# Substitutions in a minibinder against a cupin domain

The target is a cupin type-2 domain-containing protein from unclassified Planctomycetota.

Target sequence: MSQPNAKRPRVIDWMGGPSYRPLLEGEPATCGMRSGRGELATGEEIGEHSTGRHEEVLVVIDGTGQVHVEGHDPLTIRGGQEAYIPPQSTHNVRNTGEAPLRYIYVVAPVAAANEG

Starting binder: SLYERQRRKFRELRRKVRELVEKYPEEFAAIRELVEIAPLVELGFFVAEYVEDEDAKREFEEILEEYDRVNRMR

The two are predicted to dock like this:
Amino acid sequence: MSQPNAKRPRVIDWMGGPSYRPLLEGEPATCGMRSGRGELATGEEIGEHSTGRHEEVLVVIDGTGQVHVEGHDPLTIRGGQEAYIPPQSTHNVRNTGEAPLRYIYVVAPVAAANEG
Amino acid sequence: SLYERQRRKFRELRRKVRELVEKYPEEFAAIRELVEIAPLVELGFFVAEYVEDEDAKREFEEILEEYDRVNRMR
Repeated sequence: MSQPNAKRPRVIDWMGGPSYRPLLEGEPATCGMRSGRGELATGEEIGEHSTGRHEEVLVVIDGTGQVHVEGHDPLTIRGGQEAYIPPQSTHNVRNTGEAPLRYIYVVAPVAAANEG
Repeated sequence: SLYERQRRKFRELRRKVRELVEKYPEEFAAIRELVEIAPLVELGFFVAEYVEDEDAKREFEEILEEYDRVNRMR
């Protein structure tokens, strides 16, 4: 019986390719974690979306930008920093600097996101 | 402001994605849970990978083309 996409340790090269590029795509390759590389030119934004039943870290490689989270003041980010975005957070990432904003995002599911 | 105009347009594009997923529910089944939690550009990679219907793919690509135009607004 085959088990395609079995979860195995692996190295993923994130250099090259398009400016926005998924790296880990979730199940079945992982237990639900997704990750990718983002790159935004000056004034660009990724577009509003929610973390939903996940939490997110943005690890900033270089550049300067803002993370806008509904209900919170904008968070300024730059190279060498990371931003945490909790579950159920509608947010957006925008390049506010003069150089490309490059980052790795990591999104992980939370076991009790809808626990009432 | 330009930022607020862009945000409004991006929200309209997300709504169009929701409508498109409902129009072709079986074709977009693999990405349905991602519609609210992934940027549109990321959804594009999943659509290219999992959606086989050419009309559904074309309609999604039209949304991505508008996404690119909104990002170029200055």

All structures and binding effects here are computed predictions, not laboratory measurements.

## Trial 1: I37T and F45Y

Binder Ile37 touches target Ser50 and hydrogen-bonds through its backbone to target Arg34, while binder Phe45 lies against target Pro18, Tyr20 and Pro22. What happens when each gains a hydroxyl group?

Predicted binding is about the same, so the starting design remains the parent sequence. Thr37 keeps only Ser50, and Tyr45 trades Pro18 for a hydrogen bond to Tyr20's backbone. Gains and losses may cancel.

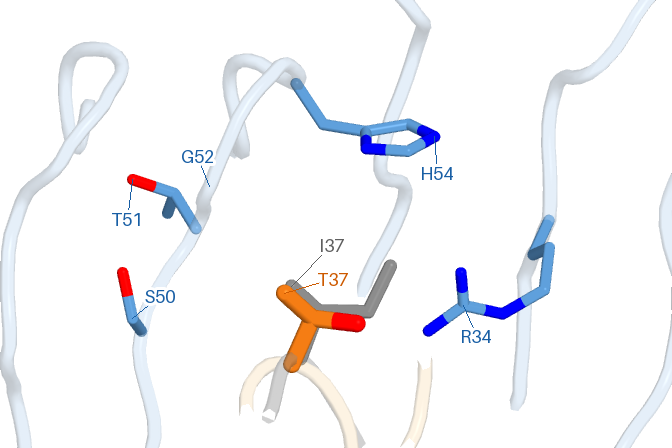
I37T near target Arg34 and Ser50, with the old side chain gray, the new one orange and target residues blue. These views use one predicted model apiece and draw its polar contacts as dashes; the text goes by what most predictions agree on, which may be fewer bonds.

## Trial 2: I37T and V41I

Binder Val41 rests on target Tyr20. How does lengthening it combine with threonine at 37?

Predicted binding hardly moves, and neither substitution is kept. Thr37 only grazes the target and Ile41 still meets Tyr20, apparently gaining little from its extra carbon.

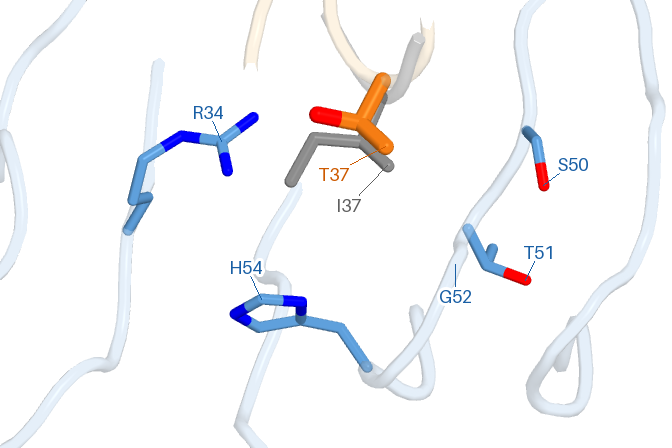
I37T near target Arg34, Ser50 and Gly52.

## Trial 3: F45D and N71H

Binder Asn71 touches target Glu44 and hydrogen-bonds to target Glu45's backbone. Can histidine replace it while aspartate replaces the binder's Phe45 ring?

Predicted binding is far weaker, with no reliable placement of the binder. A short, charged side chain probably suits the target's proline and tyrosine patch poorly, though His71 may contribute.

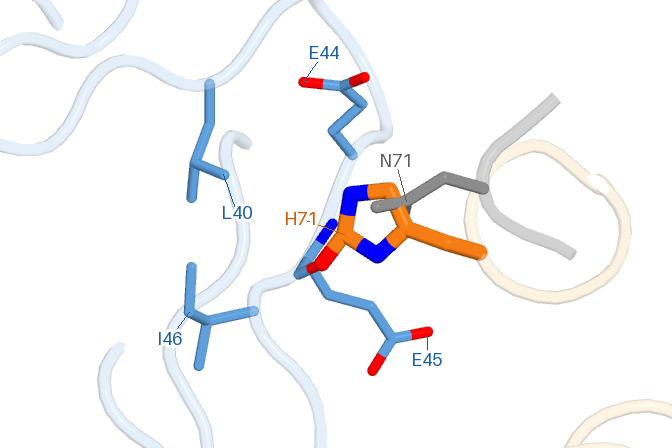
N71H near target Glu44 and Glu45.

## Trial 4: F10T and L34Y

Binder Phe10 leans on target Glu45, and binder Leu34 skims target Arg34. What follows from removing one ring and adding another?

The pair leaves predicted binding essentially unchanged and is dropped. Thr10 meets target Glu48 and Tyr34 lies against Arg34, perhaps offsetting contacts lost by binder Tyr67 and Asn71.

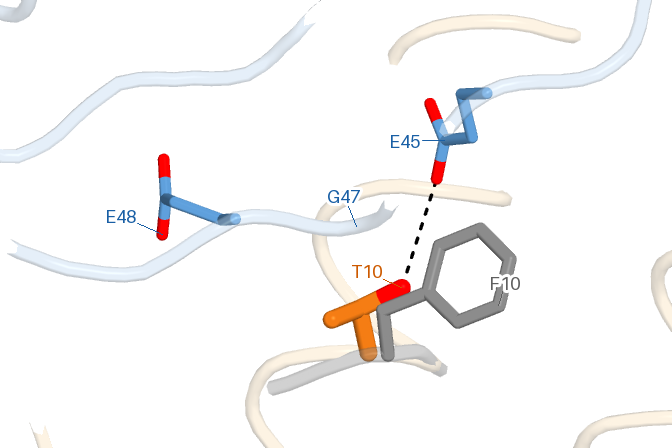
F10T near target Glu45, Gly47 and Glu48.

## Trial 5: R14M and Y67R

Binder Arg14 hydrogen-bonds to target Glu48's backbone. Binder Tyr67 bonds to the backbone of target Glu45 and Ile46 and touches the latter. Does relocating the arginine matter?

Predicted binding holds level, and the parent sequence stays. Met14 has no lasting contact, while Arg67 preserves both backbone bonds, so arginine seems a workable donor there.

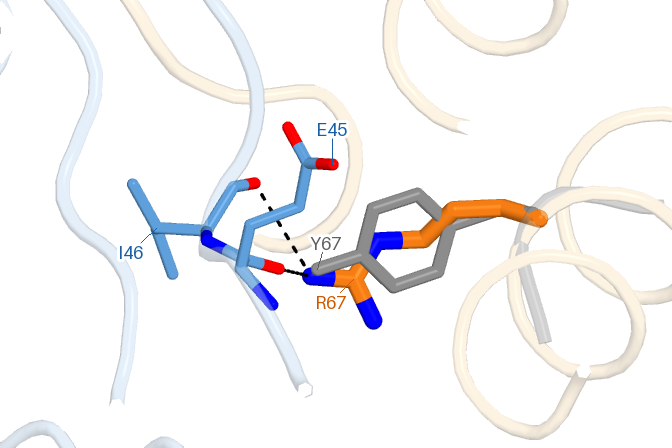
Y67R beside target Glu45 and Ile46.

## Trial 6: F10Q, I37H and A38H

Binder Phe10 and Ile37 contact target Glu45 and Ser50 respectively, and binder Ala38 brushes target Arg34 and His49. How do three polar replacements fare?

They are predicted to diminish binding sharply, leaving the binder's position uncertain. Neighboring histidines may crowd the surface around Ser50, but no substitution is isolated.

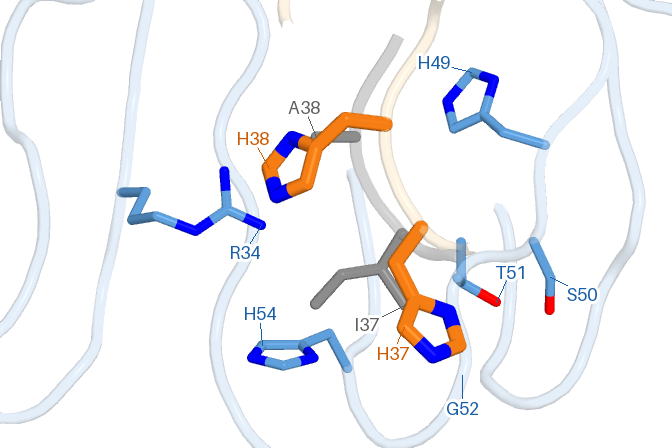
I37H and A38H near target Arg34, His49 and Ser50.

## Trial 7: Y67R and V70I

Binder Tyr67 holds the backbone of target Glu45 and Ile46, whereas binder Val70 has no regular target partner. What do arginine and isoleucine do here?

Predicted binding is stronger, and both enter the parent sequence. Arg67 retains the backbone bonds, and Ile70 stays clear of the target. Positive charge plausibly suits this acidic loop, a benefit that R14M may have masked in trial 5.

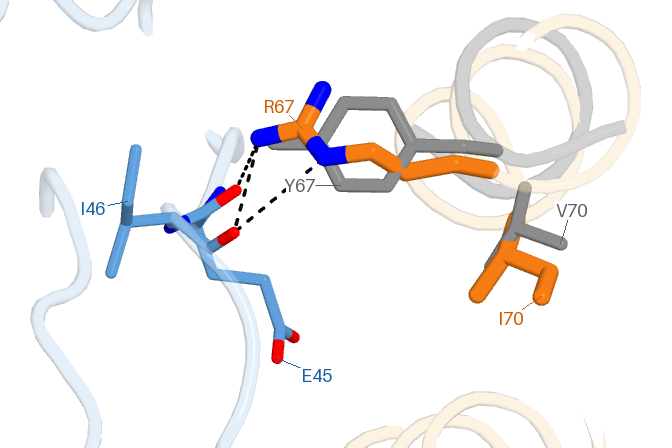
Y67R and V70I, with target Glu45 and Ile46.

## Trial 8: V41Y and R67N

Binder Val41 touches target Tyr20, and binder Arg67 reaches the target's loop backbone. What if the first grows and the second shrinks?

This pair is predicted to diminish binding. Tyr41 adds target Ile46, but Asn67 only brushes target Glu45, and binder Glu42 loses a hydrogen bond to Tyr20. Either the ring's bulk or the lost bonds could be responsible.

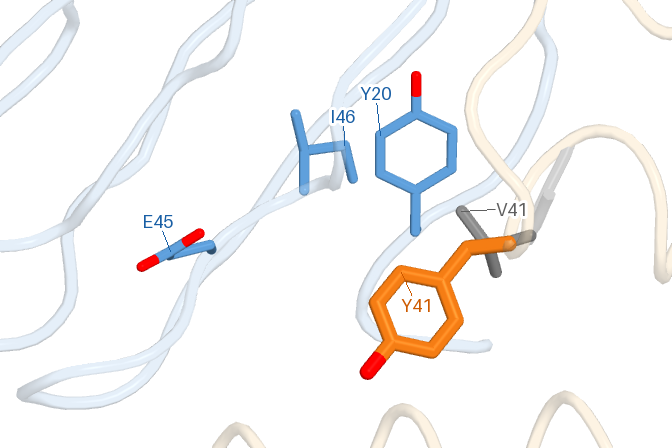
V41Y near target Tyr20 and Ile46.

## Trial 9: Q6K and E49Q

Binder Gln6 grazes target Glu45, and binder Glu49 sits near target Glu25. What comes of making the binder more positive?

The substitutions are predicted to boost binding and are carried forward. Lys6 lies against Glu45 and hydrogen-bonds to target Gly43's backbone. Gln49 makes no persistent contact but probably relieves repulsion from Glu25.

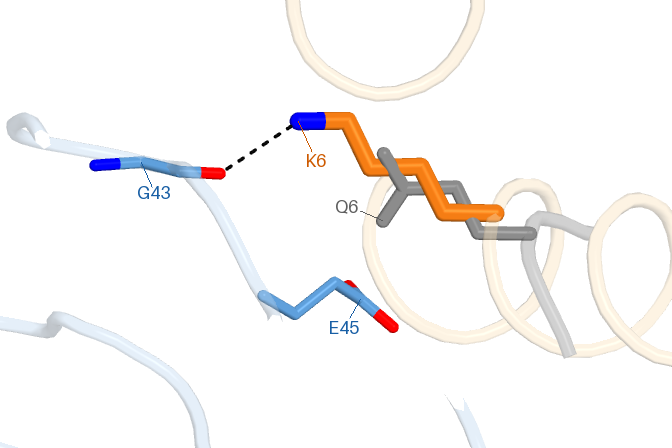
Q6K near target Gly43 and Glu45.

## Trial 10: F45W and R67L

Binder Phe45 now contacts target Pro22 and Glu25, while binder Arg67 bonds to the target backbone. Are tryptophan and leucine adequate substitutes?

Predicted binding is comparable, and neither is adopted. Trp45 keeps both partners, while Leu67 loses touch with the target. New contacts, including a hydrogen bond from binder Tyr50 to Glu25, may compensate.

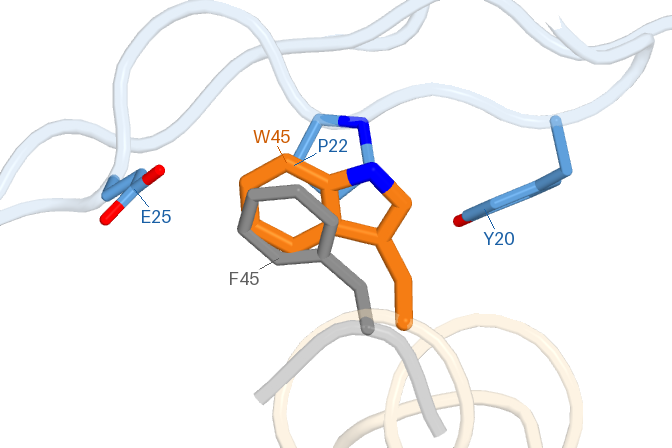
F45W near target Tyr20, Pro22 and Glu25.

## Trial 11: L13A, P39N and F46Y

Binder Leu13 has no regular target contact, binder Pro39 rests on target Ile46 and His49, and binder Phe46 skims target Glu25. What is the combined effect?

Predicted binding is stronger, and all three join the parent sequence. Ala13 remains uninvolved. Asn39 keeps proline's partners and hydrogen-bonds to target Tyr20, Tyr46 covers target Pro22 and Glu25, and binder Arg67 forms a salt bridge with target Glu44. This broader interface likely outweighs the loss of binder Lys6's hydrogen bond.

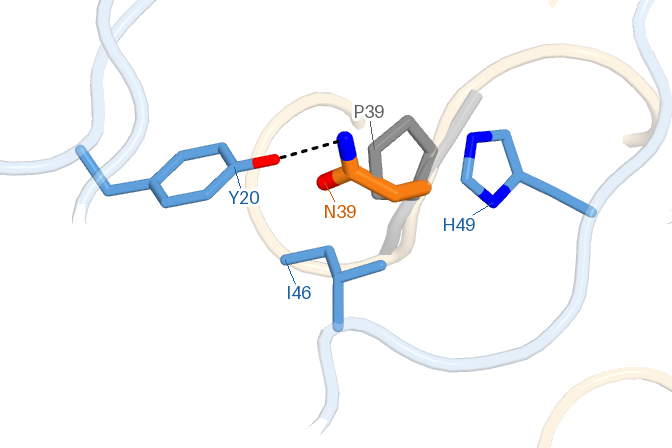
P39N among target Tyr20, Ile46 and His49.

## Trial 12: R7K and N39P

Binder Arg7 now only brushes target Glu48, and binder Asn39 bonds to target Tyr20. What happens with lysine at 7 and proline restored?

Little changes in predicted binding, so the parent sequence stands. Lys7 remains peripheral, and Pro39 gives up Tyr20. Asn39 therefore seems unlikely to explain the previous gain alone.

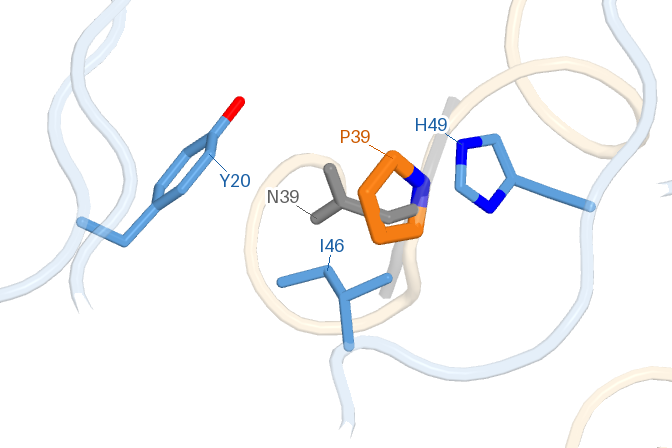
N39P among target Tyr20, Ile46 and His49.

## Trial 13: Y3S and Y46D

Binder Tyr3 touches target Glu45, His68 and Arg94, hydrogen-bonding to His68. Binder Tyr46 covers target Pro22 and Glu25. Can small polar residues replace both?

Predicted binding is much weaker, and no dependable complex emerges. Both aromatic surfaces are gone, and Asp46 would probably repel Glu25.

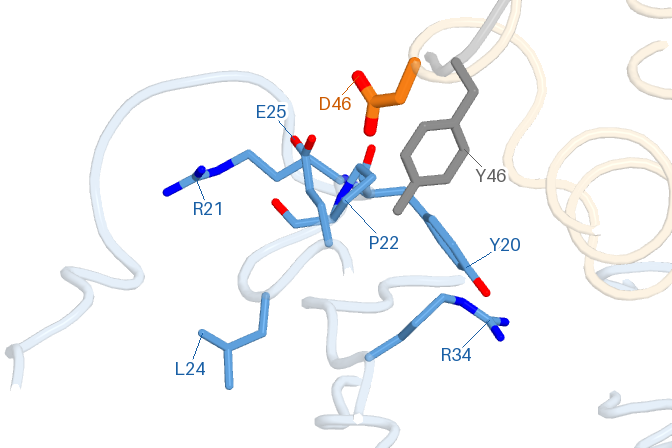
Y46D near target Pro22 and Glu25, with the variant laid onto the earlier design's pose.

## Trial 14: R14T, A38Q and Y46H

Binder Arg14 bonds to target Glu48's backbone, binder Ala38 grazes target Arg34 and His49, and binder Tyr46 covers target Pro22 and Glu25. How does this trio fare?

It is predicted to diminish binding greatly. Gln38 reaches Arg34, but Thr14 and His46 make no lasting contacts, and binder Arg67 loses its salt bridge. Histidine may be too small and polar to replace tyrosine, though the blame could be shared.

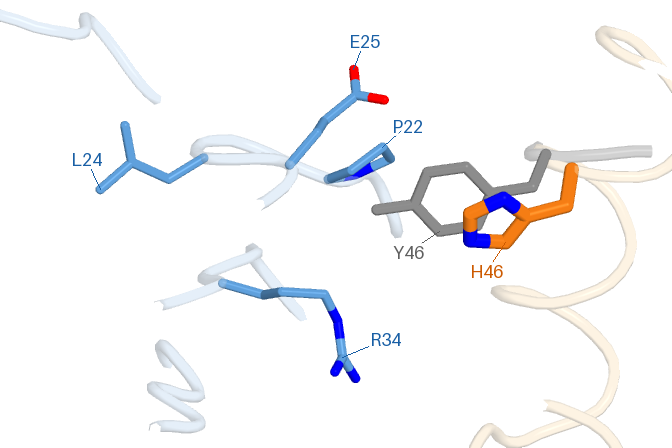
Y46H near target Pro22 and Glu25.

## Trial 15: K6D, Y46K and Q49G

Binder Lys6 skims target Gly43 and Glu45. Binder Tyr46 lies against target Glu25, which binder Gln49 brushes. What do two charge changes and a glycine bring?

Predicted binding is far weaker. Lys46 forms a salt bridge with Glu25 but abandons target Pro22. Asp6 pairs with target Arg94 yet sits near the like-charged Glu45, and Gly49 contacts nothing and may loosen its helix. The new salt bridges apparently cannot cover these costs.

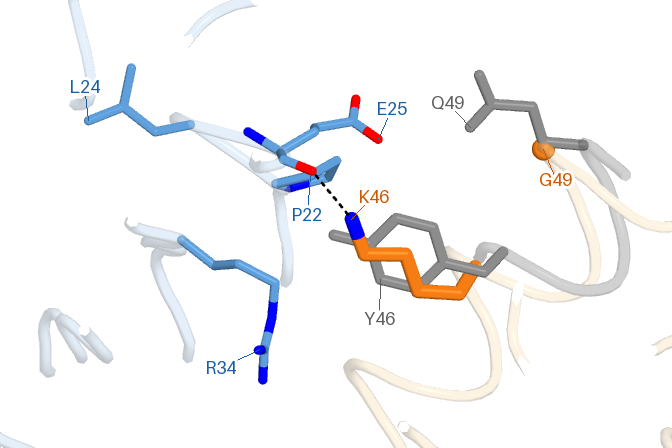
Y46K and Q49G near target Pro22 and Glu25.

## Trial 16: R14M and E36K

Binder Arg14 bonds to target Glu48's backbone, and binder Glu36 shares a backbone hydrogen bond with target Ser50. Do these contacts survive replacement?

Predicted binding is weaker, and both bonds disappear, leaving only glancing contacts. R14M was tolerated in trial 5, which casts suspicion on Lys36, although the surrounding sequence differs.

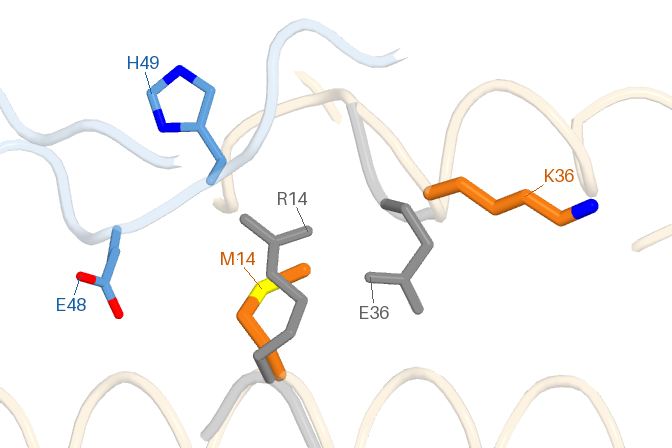
R14M and E36K, with target Glu48 and His49.

## Trial 17: R7K and V35A

Binder Arg7 grazes target Glu48, and binder Val35 has no regular target partner. What does trimming both do?

The pair is predicted to boost binding and enters the parent sequence. Neither residue gains a contact. Elsewhere, the backbone bond to target Ser50 moves from binder Glu36 to Ile37, binder Gln49 bonds to target Glu25, and binder Arg14 loses its bond. Ala35 may let its helix settle differently, but the contacts offer no clear explanation.

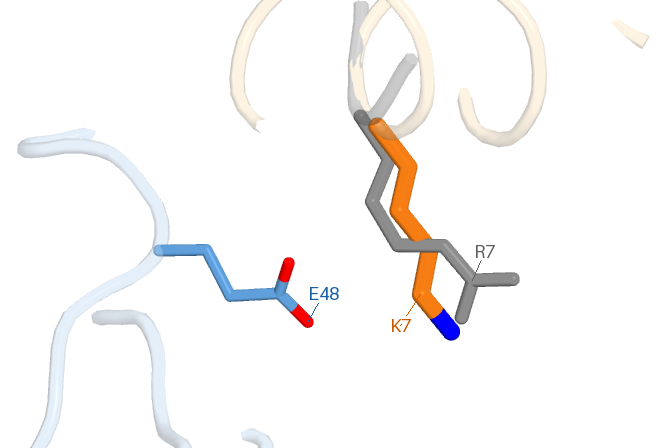
R7K beside target Glu48.

## Trial 18: F10L and I37K

Binder Phe10 lies against target Glu45 and Gly47, and binder Ile37 touches and bonds to target Ser50. Can leucine and lysine stand in?

Predicted binding is far weaker, with no trustworthy docked arrangement. Since threonine was tolerated at both positions, the likelier cause is a long, charged Lys37 near target Arg34.

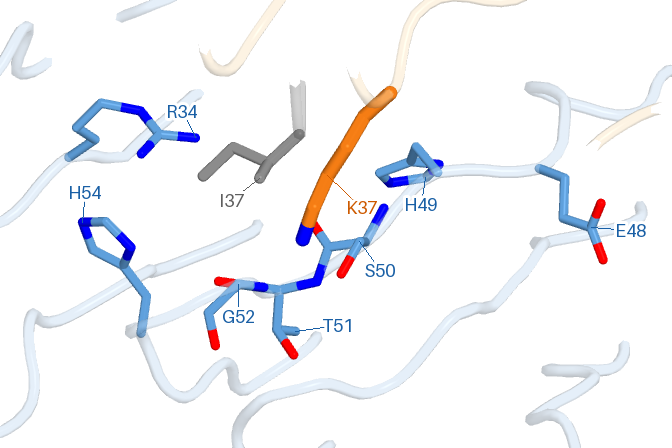
I37K near target Arg34 and Ser50, with the variant laid onto the earlier design's pose.

## What this target wants from a binder

The best design comes from trial 17 and carries Q6K, R7K, L13A, V35A, P39N, F46Y, E49Q, Y67R and V70I. Its predicted binding is far stronger than the starting design's.

Final binder: SLYERKKRKFREARRKVRELVEKYPEEFAAIRELAEIANLVELGFYVAQYVEDEDAKREFEEILEERDRINRMR

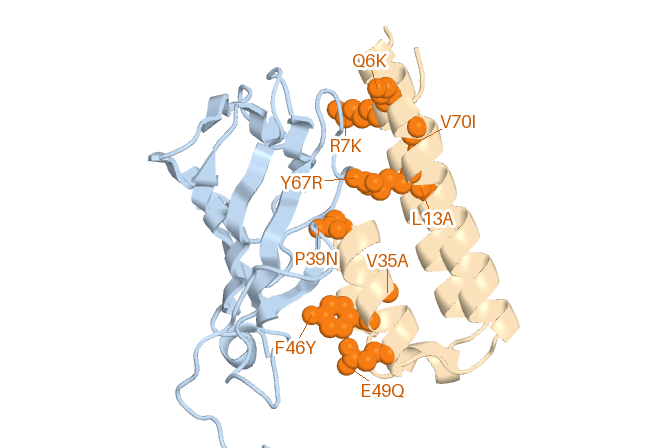
The final complex, with the target pale blue, the binder pale orange and side chains that differ from the start as orange spheres.

The predictions favor aromatic side chains at binder positions 45 and 46, covering the target's Pro18 to Glu25 loop region, with neutral Gln49 alongside. Centrally, they favor a compact, branched residue at binder 37 against target Ser50, asparagine or proline at 39, and valine or isoleucine at 41 against target Tyr20. Binder Glu33 and Glu42 pair with target Arg53 and Arg34 respectively.

Along the target's acidic Glu44 to Glu48 stretch, the modelled interface uses binder Arg11 and Arg67 for salt bridges, Asn71 for a backbone hydrogen bond and Phe10 for surface contact, with binder Tyr3 nearby on target Arg94.

The predictions argue against acids facing target Glu25 or Glu45, losing the large rings at binder 45 and 46, and histidine or lysine at binder 37. Because every trial combines substitutions, these individual preferences remain inferences.